Supplementary Note: Stepwise residue changes in a three-helix minibinder against a lipocalin-like domain-containing protein

The target was a lipocalin-like domain-containing protein, and the sequence used may be only one domain of it. The binder was a 65-residue minibinder with three helices. Every structure and every outcome described here was computed, and none was measured. Each trial applied one or more changes to the incumbent, the best design up to that point, and a variant replaced the incumbent only if it was predicted to bind better.

Target sequence: MKKLLILFTAIVFASCSSNDDSGDANTNEFENIKTTLPEGEWKITRLIDGESDHTTAFESFIFTFNQDGTVFAQTDLFTEAGTWKYDNSSNSAEELDLLFSETPPFDEINDDWDIVSVTNSKVELKDVSGGNGDIELLTFTKL

Starting binder sequence: NNEDDLPDWAEAMVDRIMDKAGLNDKKAKKRVMRILKKIIKKKGNVSADDFMKILLEVLKELLKQ

The two are predicted to dock like this:
């Protein structure tokens, strides 16, 4: 009986070529971002640029993603409009493209973000700067 | 040069945000910049990240009056 269990486990390891597609800890990590982001309202809960934490720059903003590719960052006083796009055309990574105005603070989040994980309540993004290899982290959390 | 002036990025942010908030009057912008200079001087040093929060609180208070 234990020999059959070992063979079953070995078969699972022999299928390692398929786990690159779906084997990253959970299928829930890659909920469909195109249907997840348009549901509800979101806040930036993490924005890291190397050693610097920039999260407070967005403390007052609530984000609404629309299925038509628009996104609004809203405060009590005004709305900043932008666009978002899911991009899986590259063979290197799936990306979330964000584009708001090129002025502070939104210039800090305008980027082609690598999608690290997507759940019903959290989207984790990463970007690696080409210049000195700094890692940028961006997290949206559903309210 | 004077050390009390807002940095160029801060002045640009005030100008843009006040326009978006519908407060594009030149006198209103000067008043907000004076208030911000006083706040920053009192605090000693304000990061660029905290500046937006402070600006929004100043505008919110100004609109209450």
């Amino acid at each position: 009986m234990k020999k059959l269990l070992i063979l079953f486990t070995a078969i699972v390891f022999a299928s390692c070529s398929s786990n690159d597609d779906s084997g990253d800890a959970n299928t829930n990590e890659f909920e469909n971002i195109k249907t997840t982001l348009p549901e509800g309202e979101w806040k930036i809960t993490r924005l890291i640029d190397g050693e610097s934490d920039h999260t407070t720059a967005f403390e007052s903003f609530i984000f609404t993603f629309n299925q038509d590719g628009t996104v609004f960052a809203q405060t009590d006083l005004f709305t900043e409009a932008g666009t978002w796009k899911y991009d899986n055309s590259s063979n290197s990574a799936e990306e979330l493209d964000l584009l708001f105005s090129e002025t502070p603070p939104f210039d800090e989040i305008n980027d082609d973000w690598d999608i690290v994980s997507v759940t019903n309540s959290k989207v984790e993004l990463k970007d690696v700067s080409g210049g000195n290899g700094d890692i940028e982290l961006l997290t949206f959390t559903k309210l | 040069n004077n050390e009390d002036d807002l940095p160029d990025w801060a002045e640009a942010m005030v100008d843009r945000i006040m326009d978006k908030a519908g407060l594009n009057d030149k006198k209103a912008k000067k008043r907000v910049m004076r208030i911000l200079k006083k706040i920053i001087k009192k605090k000693g040093n304000v990061s660029a990240d905290d500046f937006m929060k402070i600006l929004l609180e100043v505008l919110k208070e100004l609109l209450k009056q």

The starting design had no reliably predicted placement on the target. None of its residues could therefore be assigned a partner at the outset, although its helices carried the usual mixture of oily and charged side chains.

1. Applied to this binder, Met13→Gln/Ala21→Tyr/Asp49→Phe/Lys60→Met was predicted to be detrimental to binding the target, and the incumbent was retained. Positions 13 and 21 lie on helix 1, and 49 and 60 on helix 3. Neither the parent nor the variant settled into a trustworthy pose, so the contacts offer no explanation, and the four changes cannot be separated.

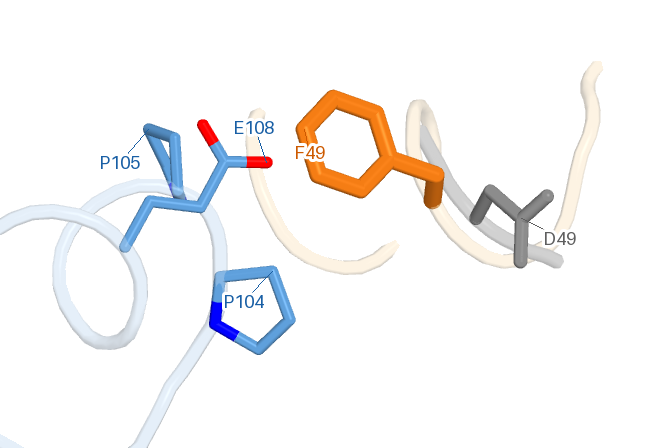
Close-up of Asp49→Phe with target residues Pro104, Pro105 and Glu108; the old side chain is gray, the new one orange and the target's residues blue. Each close-up shows one of several predicted models, with close polar atoms joined by dashes; the text counts only contacts that most of the models share.

2. Once Lys30→Ala was in the sequence, affinity was predicted to be higher, and this variant became the incumbent. Residue 30 is on helix 2. The binder now had a dependable predicted pose, yet Ala30 itself had no lasting contact with the target. Any benefit was therefore probably indirect; alanine is small, uncharged and well suited to helices.

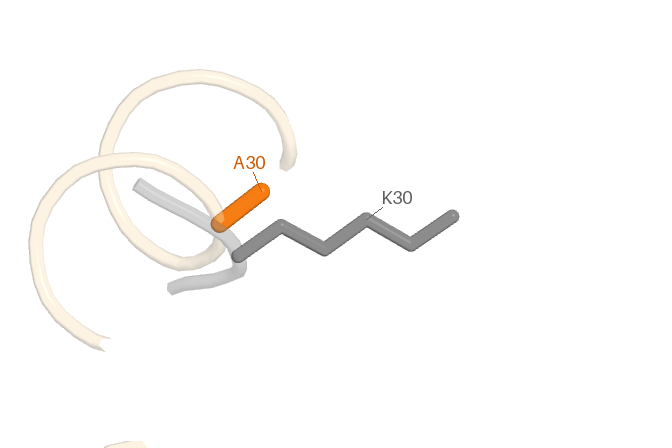
Close-up of Lys30→Ala, where no target residue is near enough to be drawn.

3. Against the incumbent, the Asp4→Phe/Ala12→Asn/Arg16→Tyr/Lys53→Leu variant lost heavily on predicted affinity and was set aside. In the incumbent, binder Arg16 (helix 1) formed a salt bridge with target Glu80 and a hydrogen bond to Thr103, while Lys53 (helix 3) paired with Glu59. Asp4 and Ala12 had no steady partner. The variant had no reliable pose. Losing two positive charges that faced acidic residues may have contributed, but the changes were not tested apart here.

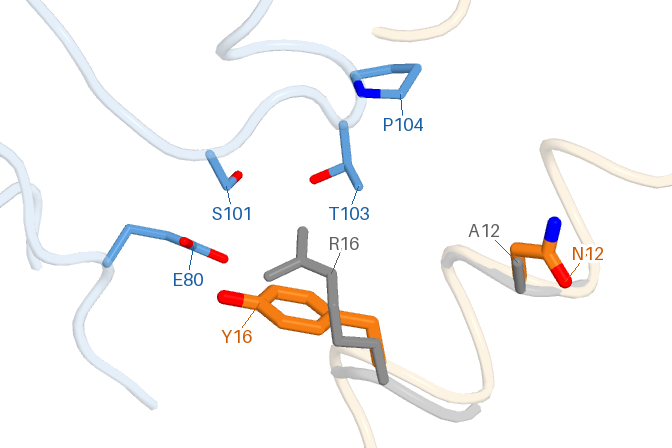
Close-up of Arg16→Tyr and Ala12→Asn with target residues Glu80, Ser101, Thr103 and Pro104.

4. With Met13→Ser/Arg16→Lys/Asp49→Lys/Leu56→Tyr, the predicted hold of the binder on the target loosened greatly, and the incumbent stayed. Met13 had rested against Pro104, and Leu56 against Thr75 and Phe78. Asp49 had hydrogen-bonded to His54 and lain against His54 and Ala57, although it also sat near the like-charged Glu108. Lysine at 49 would remove that repulsion, but the variant still had no dependable pose. The exchange of oily side chains for more polar ones at 13 and 56 is one plausible cause among several.

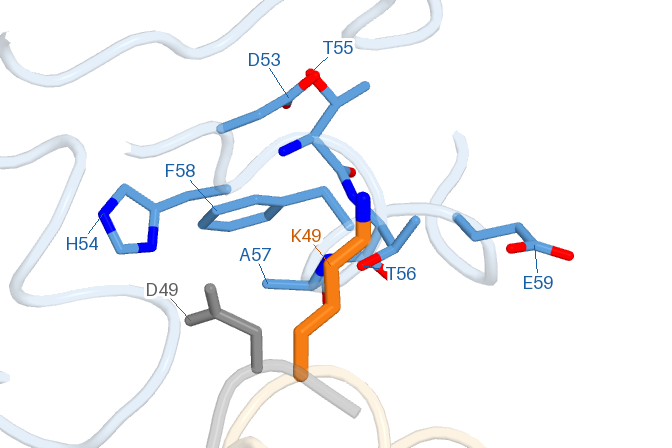
Close-up of Asp49→Lys with target residues Asp53, His54, Thr55, Thr56, Ala57, Phe58 and Glu59.

5. The predicted binding outlook for Arg16→Ile/Asp49→Tyr/Lys53→Leu/Leu59→Val was strongly negative, and the variant was not carried forward. Three charged binder residues became uncharged together: Arg16 facing Glu80, Asp49 bonded to His54, and Lys53 facing Glu59. Leu59, which had covered Leu77, became the smaller valine. No reliable pose remained. The loss of charge pairing may have mattered, though no single change can be blamed.

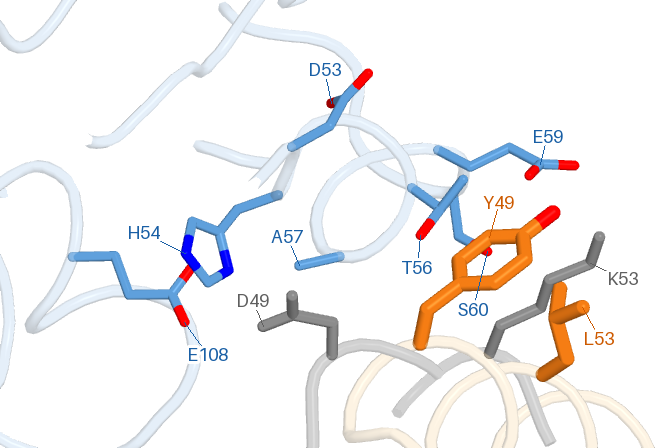
Close-up of Asp49→Tyr and Lys53→Leu with target residues Asp53, His54, Thr56, Ala57, Glu59, Ser60 and Glu108.

6. In this model, Arg16→Trp/Ile17→Met/Leu56→Phe/Leu59→Ala appeared to leave the binder much worse at binding the target, so the incumbent stood. Ile17 had lain against Phe78, close to where Leu56 met Thr75 and Phe78, and Leu59 had covered Leu77. The variant lost its settled pose. Tryptophan cannot replace arginine's charge opposite Glu80, and alanine offers little surface to Leu77; either may have contributed.

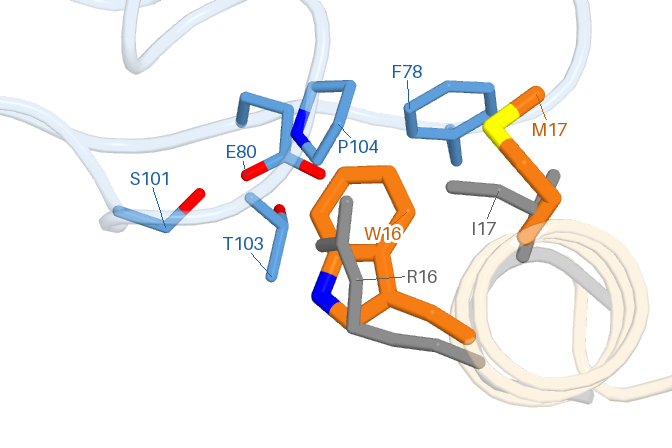
Close-up of Arg16→Trp and Ile17→Met with target residues Phe78, Glu80, Ser101, Thr103 and Pro104.

7. Applied to this binder, Arg16→Tyr was predicted to be strongly detrimental to binding the target, and it was rejected. This change was made alone, so the result belongs to position 16 in this sequence. Arginine's salt bridge to Glu80 and hydrogen bond to Thr103 were no longer seen, and no trustworthy pose replaced them. Tyrosine can hydrogen-bond but carries no positive charge, which probably left Glu80 less well answered in this context.

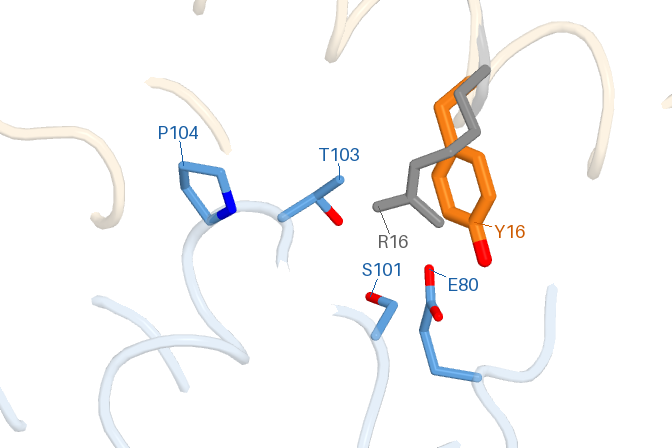
Close-up of Arg16→Tyr with target residues Glu80, Ser101, Thr103 and Pro104.

8. Once Arg16→Lys/Asp49→Ser/Met52→Arg/Lys60→Arg was in the sequence, affinity was predicted to be much lower, and the incumbent was kept. Met52 on helix 3 had sat among target Phe61, Phe78 and Pro105, and Lys60 had paired with Asp76. The changes at 16 and 60 preserved charge, whereas arginine at 52 put a charge into oily surroundings. That is a reasonable suspect, but the variant had no reliable pose and the changes were not separated.

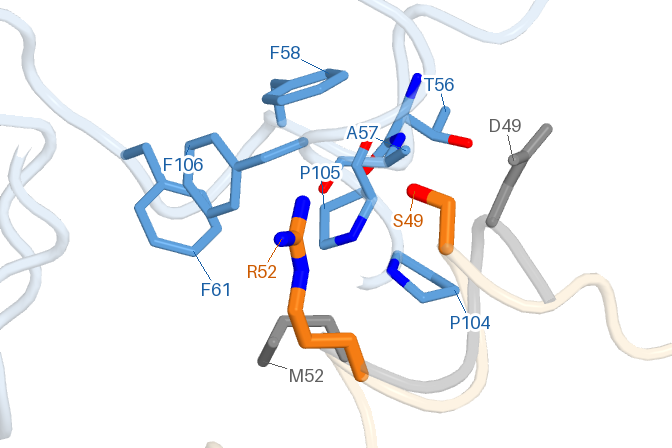
Close-up of Asp49→Ser and Met52→Arg with target residues Thr56, Ala57, Phe58, Phe61, Pro104, Pro105 and Phe106.

9. Against the incumbent, the Arg16→Leu/Asp49→His/Leu59→Phe/Leu63→Tyr variant lost on predicted affinity and was dropped. Arg16 and Asp49 had supplied the polar contacts to Glu80, Thr103 and His54. Leu59 covered Leu77, which Leu63 only grazed. With no settled pose, the new side chains could not be placed. Losing both charged residues may have outweighed any gain from larger aromatic ones.

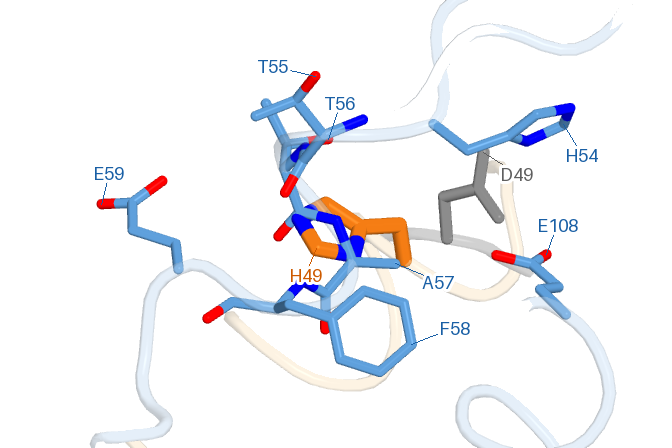
Close-up of Asp49→His with target residues His54, Thr55, Thr56, Ala57, Phe58, Glu59 and Glu108.

10. With Lys20→Arg, the predicted hold of the binder on the target loosened, and the change was not kept. Lys20, on helix 1, had lain along target Phe78. Arginine keeps the positive charge but is bulkier, and the variant had no dependable pose. The contacts do not show why so conservative a change should cost affinity.

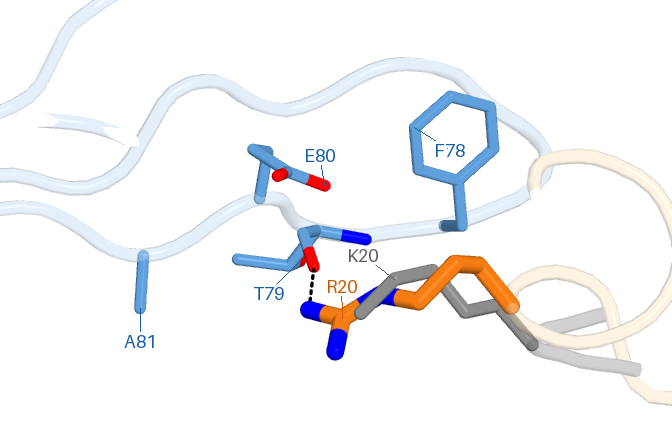
Close-up of Lys20→Arg with target residues Phe78, Thr79, Glu80 and Ala81.

11. The predicted binding outlook for Lys20→Leu was strongly negative, and the incumbent was retained. Leucine could in principle still meet Phe78, but it is shorter than lysine and uncharged. The reliable pose was lost again. Lysine's combination of length and charge may suit this site, although the contacts alone do not prove it.

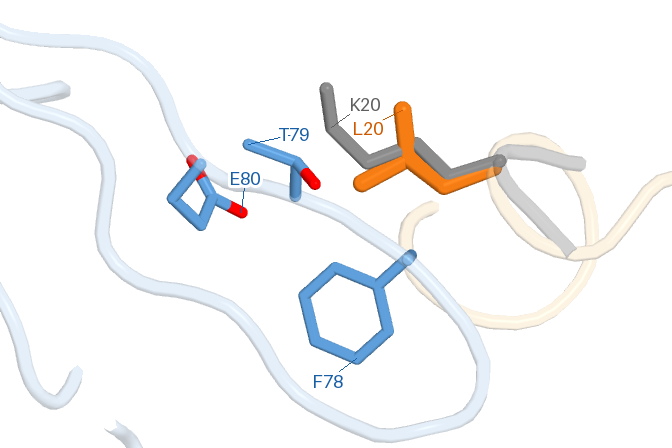
Close-up of Lys20→Leu with target residues Phe78, Thr79 and Glu80.

12. In this model, Ile17→Val/Asp50→Val/Met52→Tyr/Leu63→Met appeared to leave the binder much worse at binding the target, and it was discarded. Ile17 had lain against Phe78, and Met52 against Phe61, Phe78 and Pro105; Asp50 and Leu63 had only slight contact with Thr56 and Leu77. No trustworthy pose survived. Tyrosine's polar hydroxyl may have suited the oily surroundings of Met52 poorly, but the other changes confound that reading.

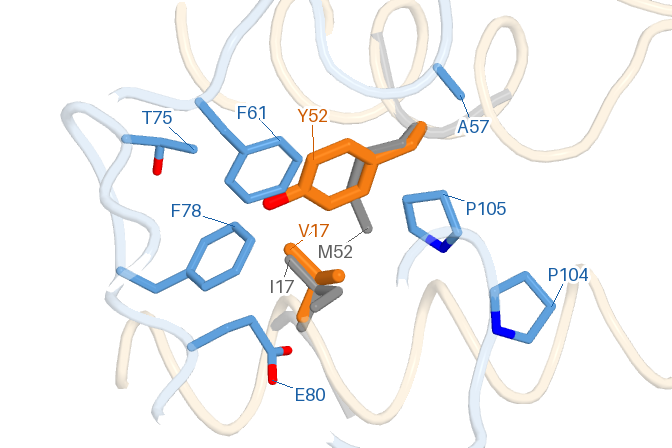
Close-up of Met52→Tyr and Ile17→Val with target residues Ala57, Phe61, Thr75, Phe78, Glu80, Pro104 and Pro105.

13. Applied to this binder, Lys53→Arg was predicted to be neutral for binding the target, and the incumbent was left unchanged. Lys53 had a salt bridge with Glu59, and Arg53 formed the same one. Elsewhere, the binder's Lys60 came to rest against Leu77. Keeping the positive charge probably explains the near-equal result.

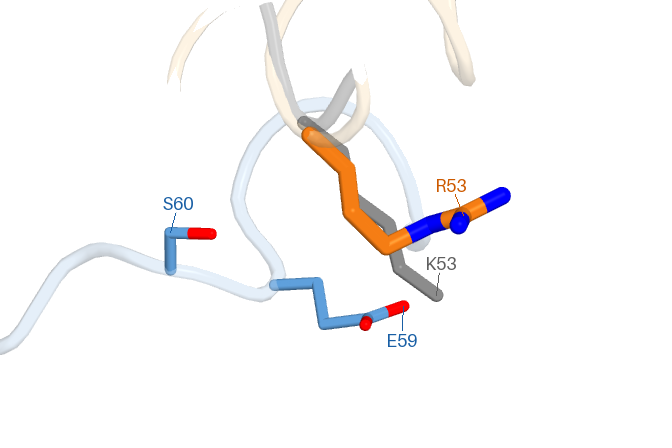
Close-up of Lys53→Arg with target residues Glu59 and Ser60.

14. Once Met52→Phe was in the sequence, affinity was predicted to be much higher, and this variant became the incumbent. Phe52 kept Met52's contacts with Phe61, Phe78 and Pro105 and added Phe106. Nearby, Lys53 now hydrogen-bonded to Thr56 and lay against Thr56 and Ala57. A flat, wholly oily ring probably suits this aromatic and proline-lined pocket better than methionine's flexible chain.

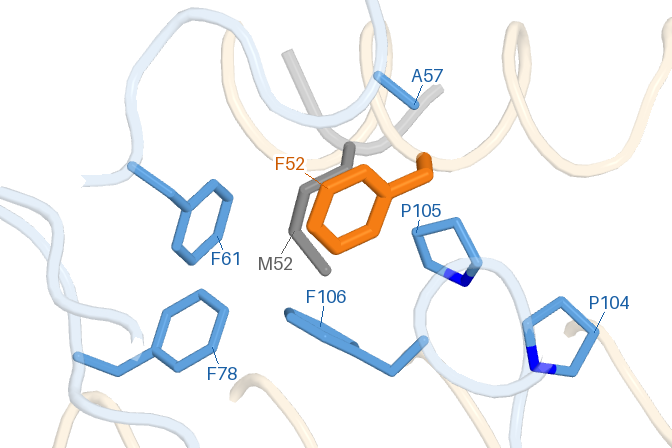
Close-up of Met52→Phe with target residues Ala57, Phe61, Phe78, Pro104, Pro105 and Phe106.

15. Against the incumbent, the Leu56→Arg variant lost heavily on predicted affinity and was rejected. Leu56, one helical turn beyond Phe52, had rested against Leu77. Arginine left no reliable pose. As this was the only change, the loss can be assigned to position 56, where a charged side chain probably fits badly beside an oily neighbor.

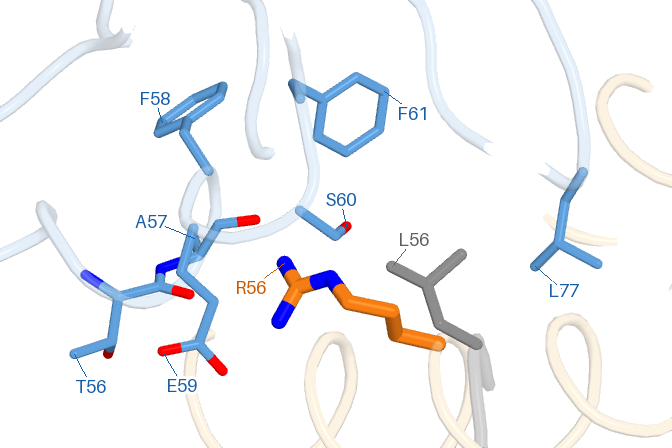
Close-up of Leu56→Arg with target residues Thr56, Ala57, Phe58, Glu59, Ser60, Phe61 and Leu77.

16. With Asp49→Ala, the predicted hold of the binder on the target loosened greatly, and the incumbent was kept. Here the pose remained readable. Ala49 still touched His54, but the hydrogen bond to His54 and the contact with Ala57 were gone. The loss of that polar link is the likeliest reason, since alanine's side chain cannot form one.

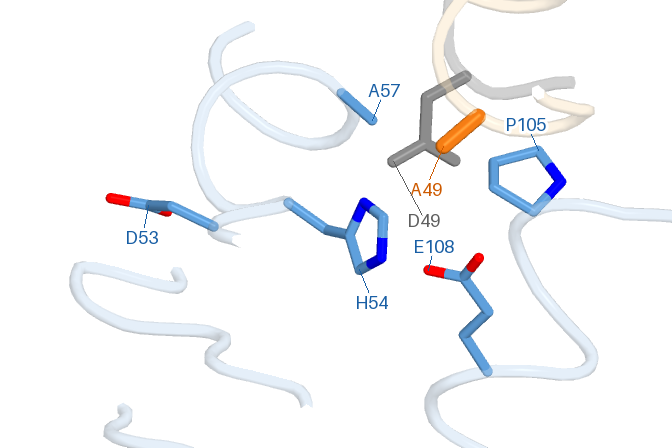
Close-up of Asp49→Ala with target residues Asp53, His54, Ala57, Pro105 and Glu108.

17. The predicted binding outlook for Arg16→Tyr/Lys53→Leu/Leu56→Met/Leu63→Lys was positive, and this variant became the incumbent. Tyr16 gave up arginine's salt bridge to Glu80 and hydrogen bond to Ser101, but hydrogen-bonded to Glu80 and lay against Glu80, Ser101, Thr103 and Phe106. Leu53 kept only Ala57, Met56 reached Thr75, Leu77 and Phe78, and Lys63 covered Leu77. Phe52 lost Phe106, and Leu59 lost Leu77. Broader contact at 16 and 56 may have compensated for these losses, but the four changes were not tested singly on this background.

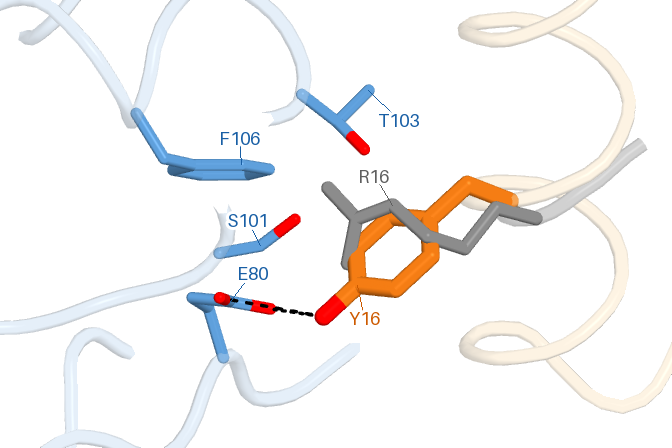
Close-up of Arg16→Tyr with target residues Glu80, Ser101, Thr103 and Phe106.

18. In this model, Asp8→Lys appeared to leave the binder no better or worse at binding the target, and the incumbent stayed. Residue 8, near the start of helix 1, had no steady contact with the target as either aspartate or lysine. Its distance from the interface probably explains why even a reversal of charge mattered little.

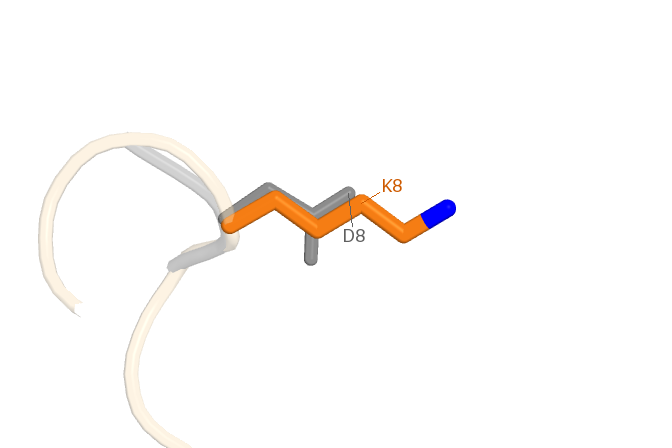
Close-up of Asp8→Lys, where no target residue is near enough to be drawn.

The best design overall was the one from trial 17. It carried Lys30→Ala, Met52→Phe and the four changes made together in that trial, and it was predicted to bind far better than the starting design.

Final binder sequence: NNEDDLPDWAEAMVDYIMDKAGLNDKKAKARVMRILKKIIKKKGNVSADDFFLILMEVLKELKKQ

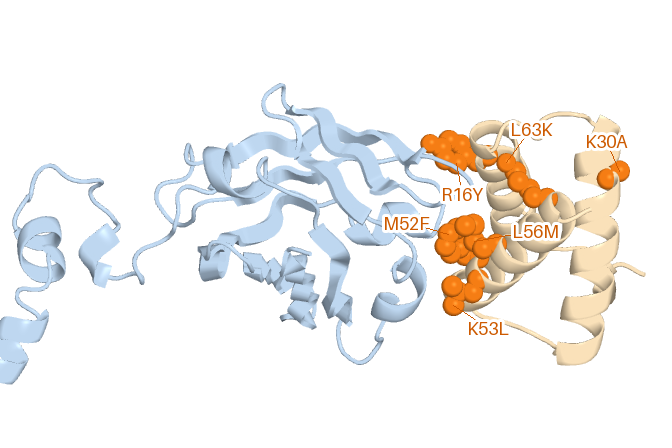
The whole final complex, with the target pale blue, the binder pale orange and the side chains that differ from the start shown as orange spheres.

What this target wants from a binder. The predictions favor two helices, 1 and 3, laid across an oily patch with polar contacts at its edges. Position 52 is the clearest oily anchor: phenylalanine outdid methionine beside Phe61, Phe78 and Pro105, while arginine and tyrosine appeared only in losing combinations. Position 56 favors a flexible oily side chain, leucine or methionine, near Leu77, and arginine should be avoided. Ile17 and Met13 supply further oily contact with Phe78, Phe106, Thr103 and Pro104, but their replacements were never tested alone.

At position 49, aspartate is favored for its hydrogen bond to His54; alanine alone was costly, and every other replacement came in a losing group. Position 20 favors lysine over both arginine and leucine. Position 16 needs a partner for Glu80, and its best residue depends on context: tyrosine failed alone beside Met52 but belonged to the successful group beside Phe52. Position 53 tolerated arginine, whereas leucine's effect was never isolated. Lysines at 60 and 63 can cover Leu77 in the final model. Alanine at 30 helped without touching the target, and position 8 seems free to vary. Above all, the predictions advise against placing charge in the oily center or removing the polar link to His54.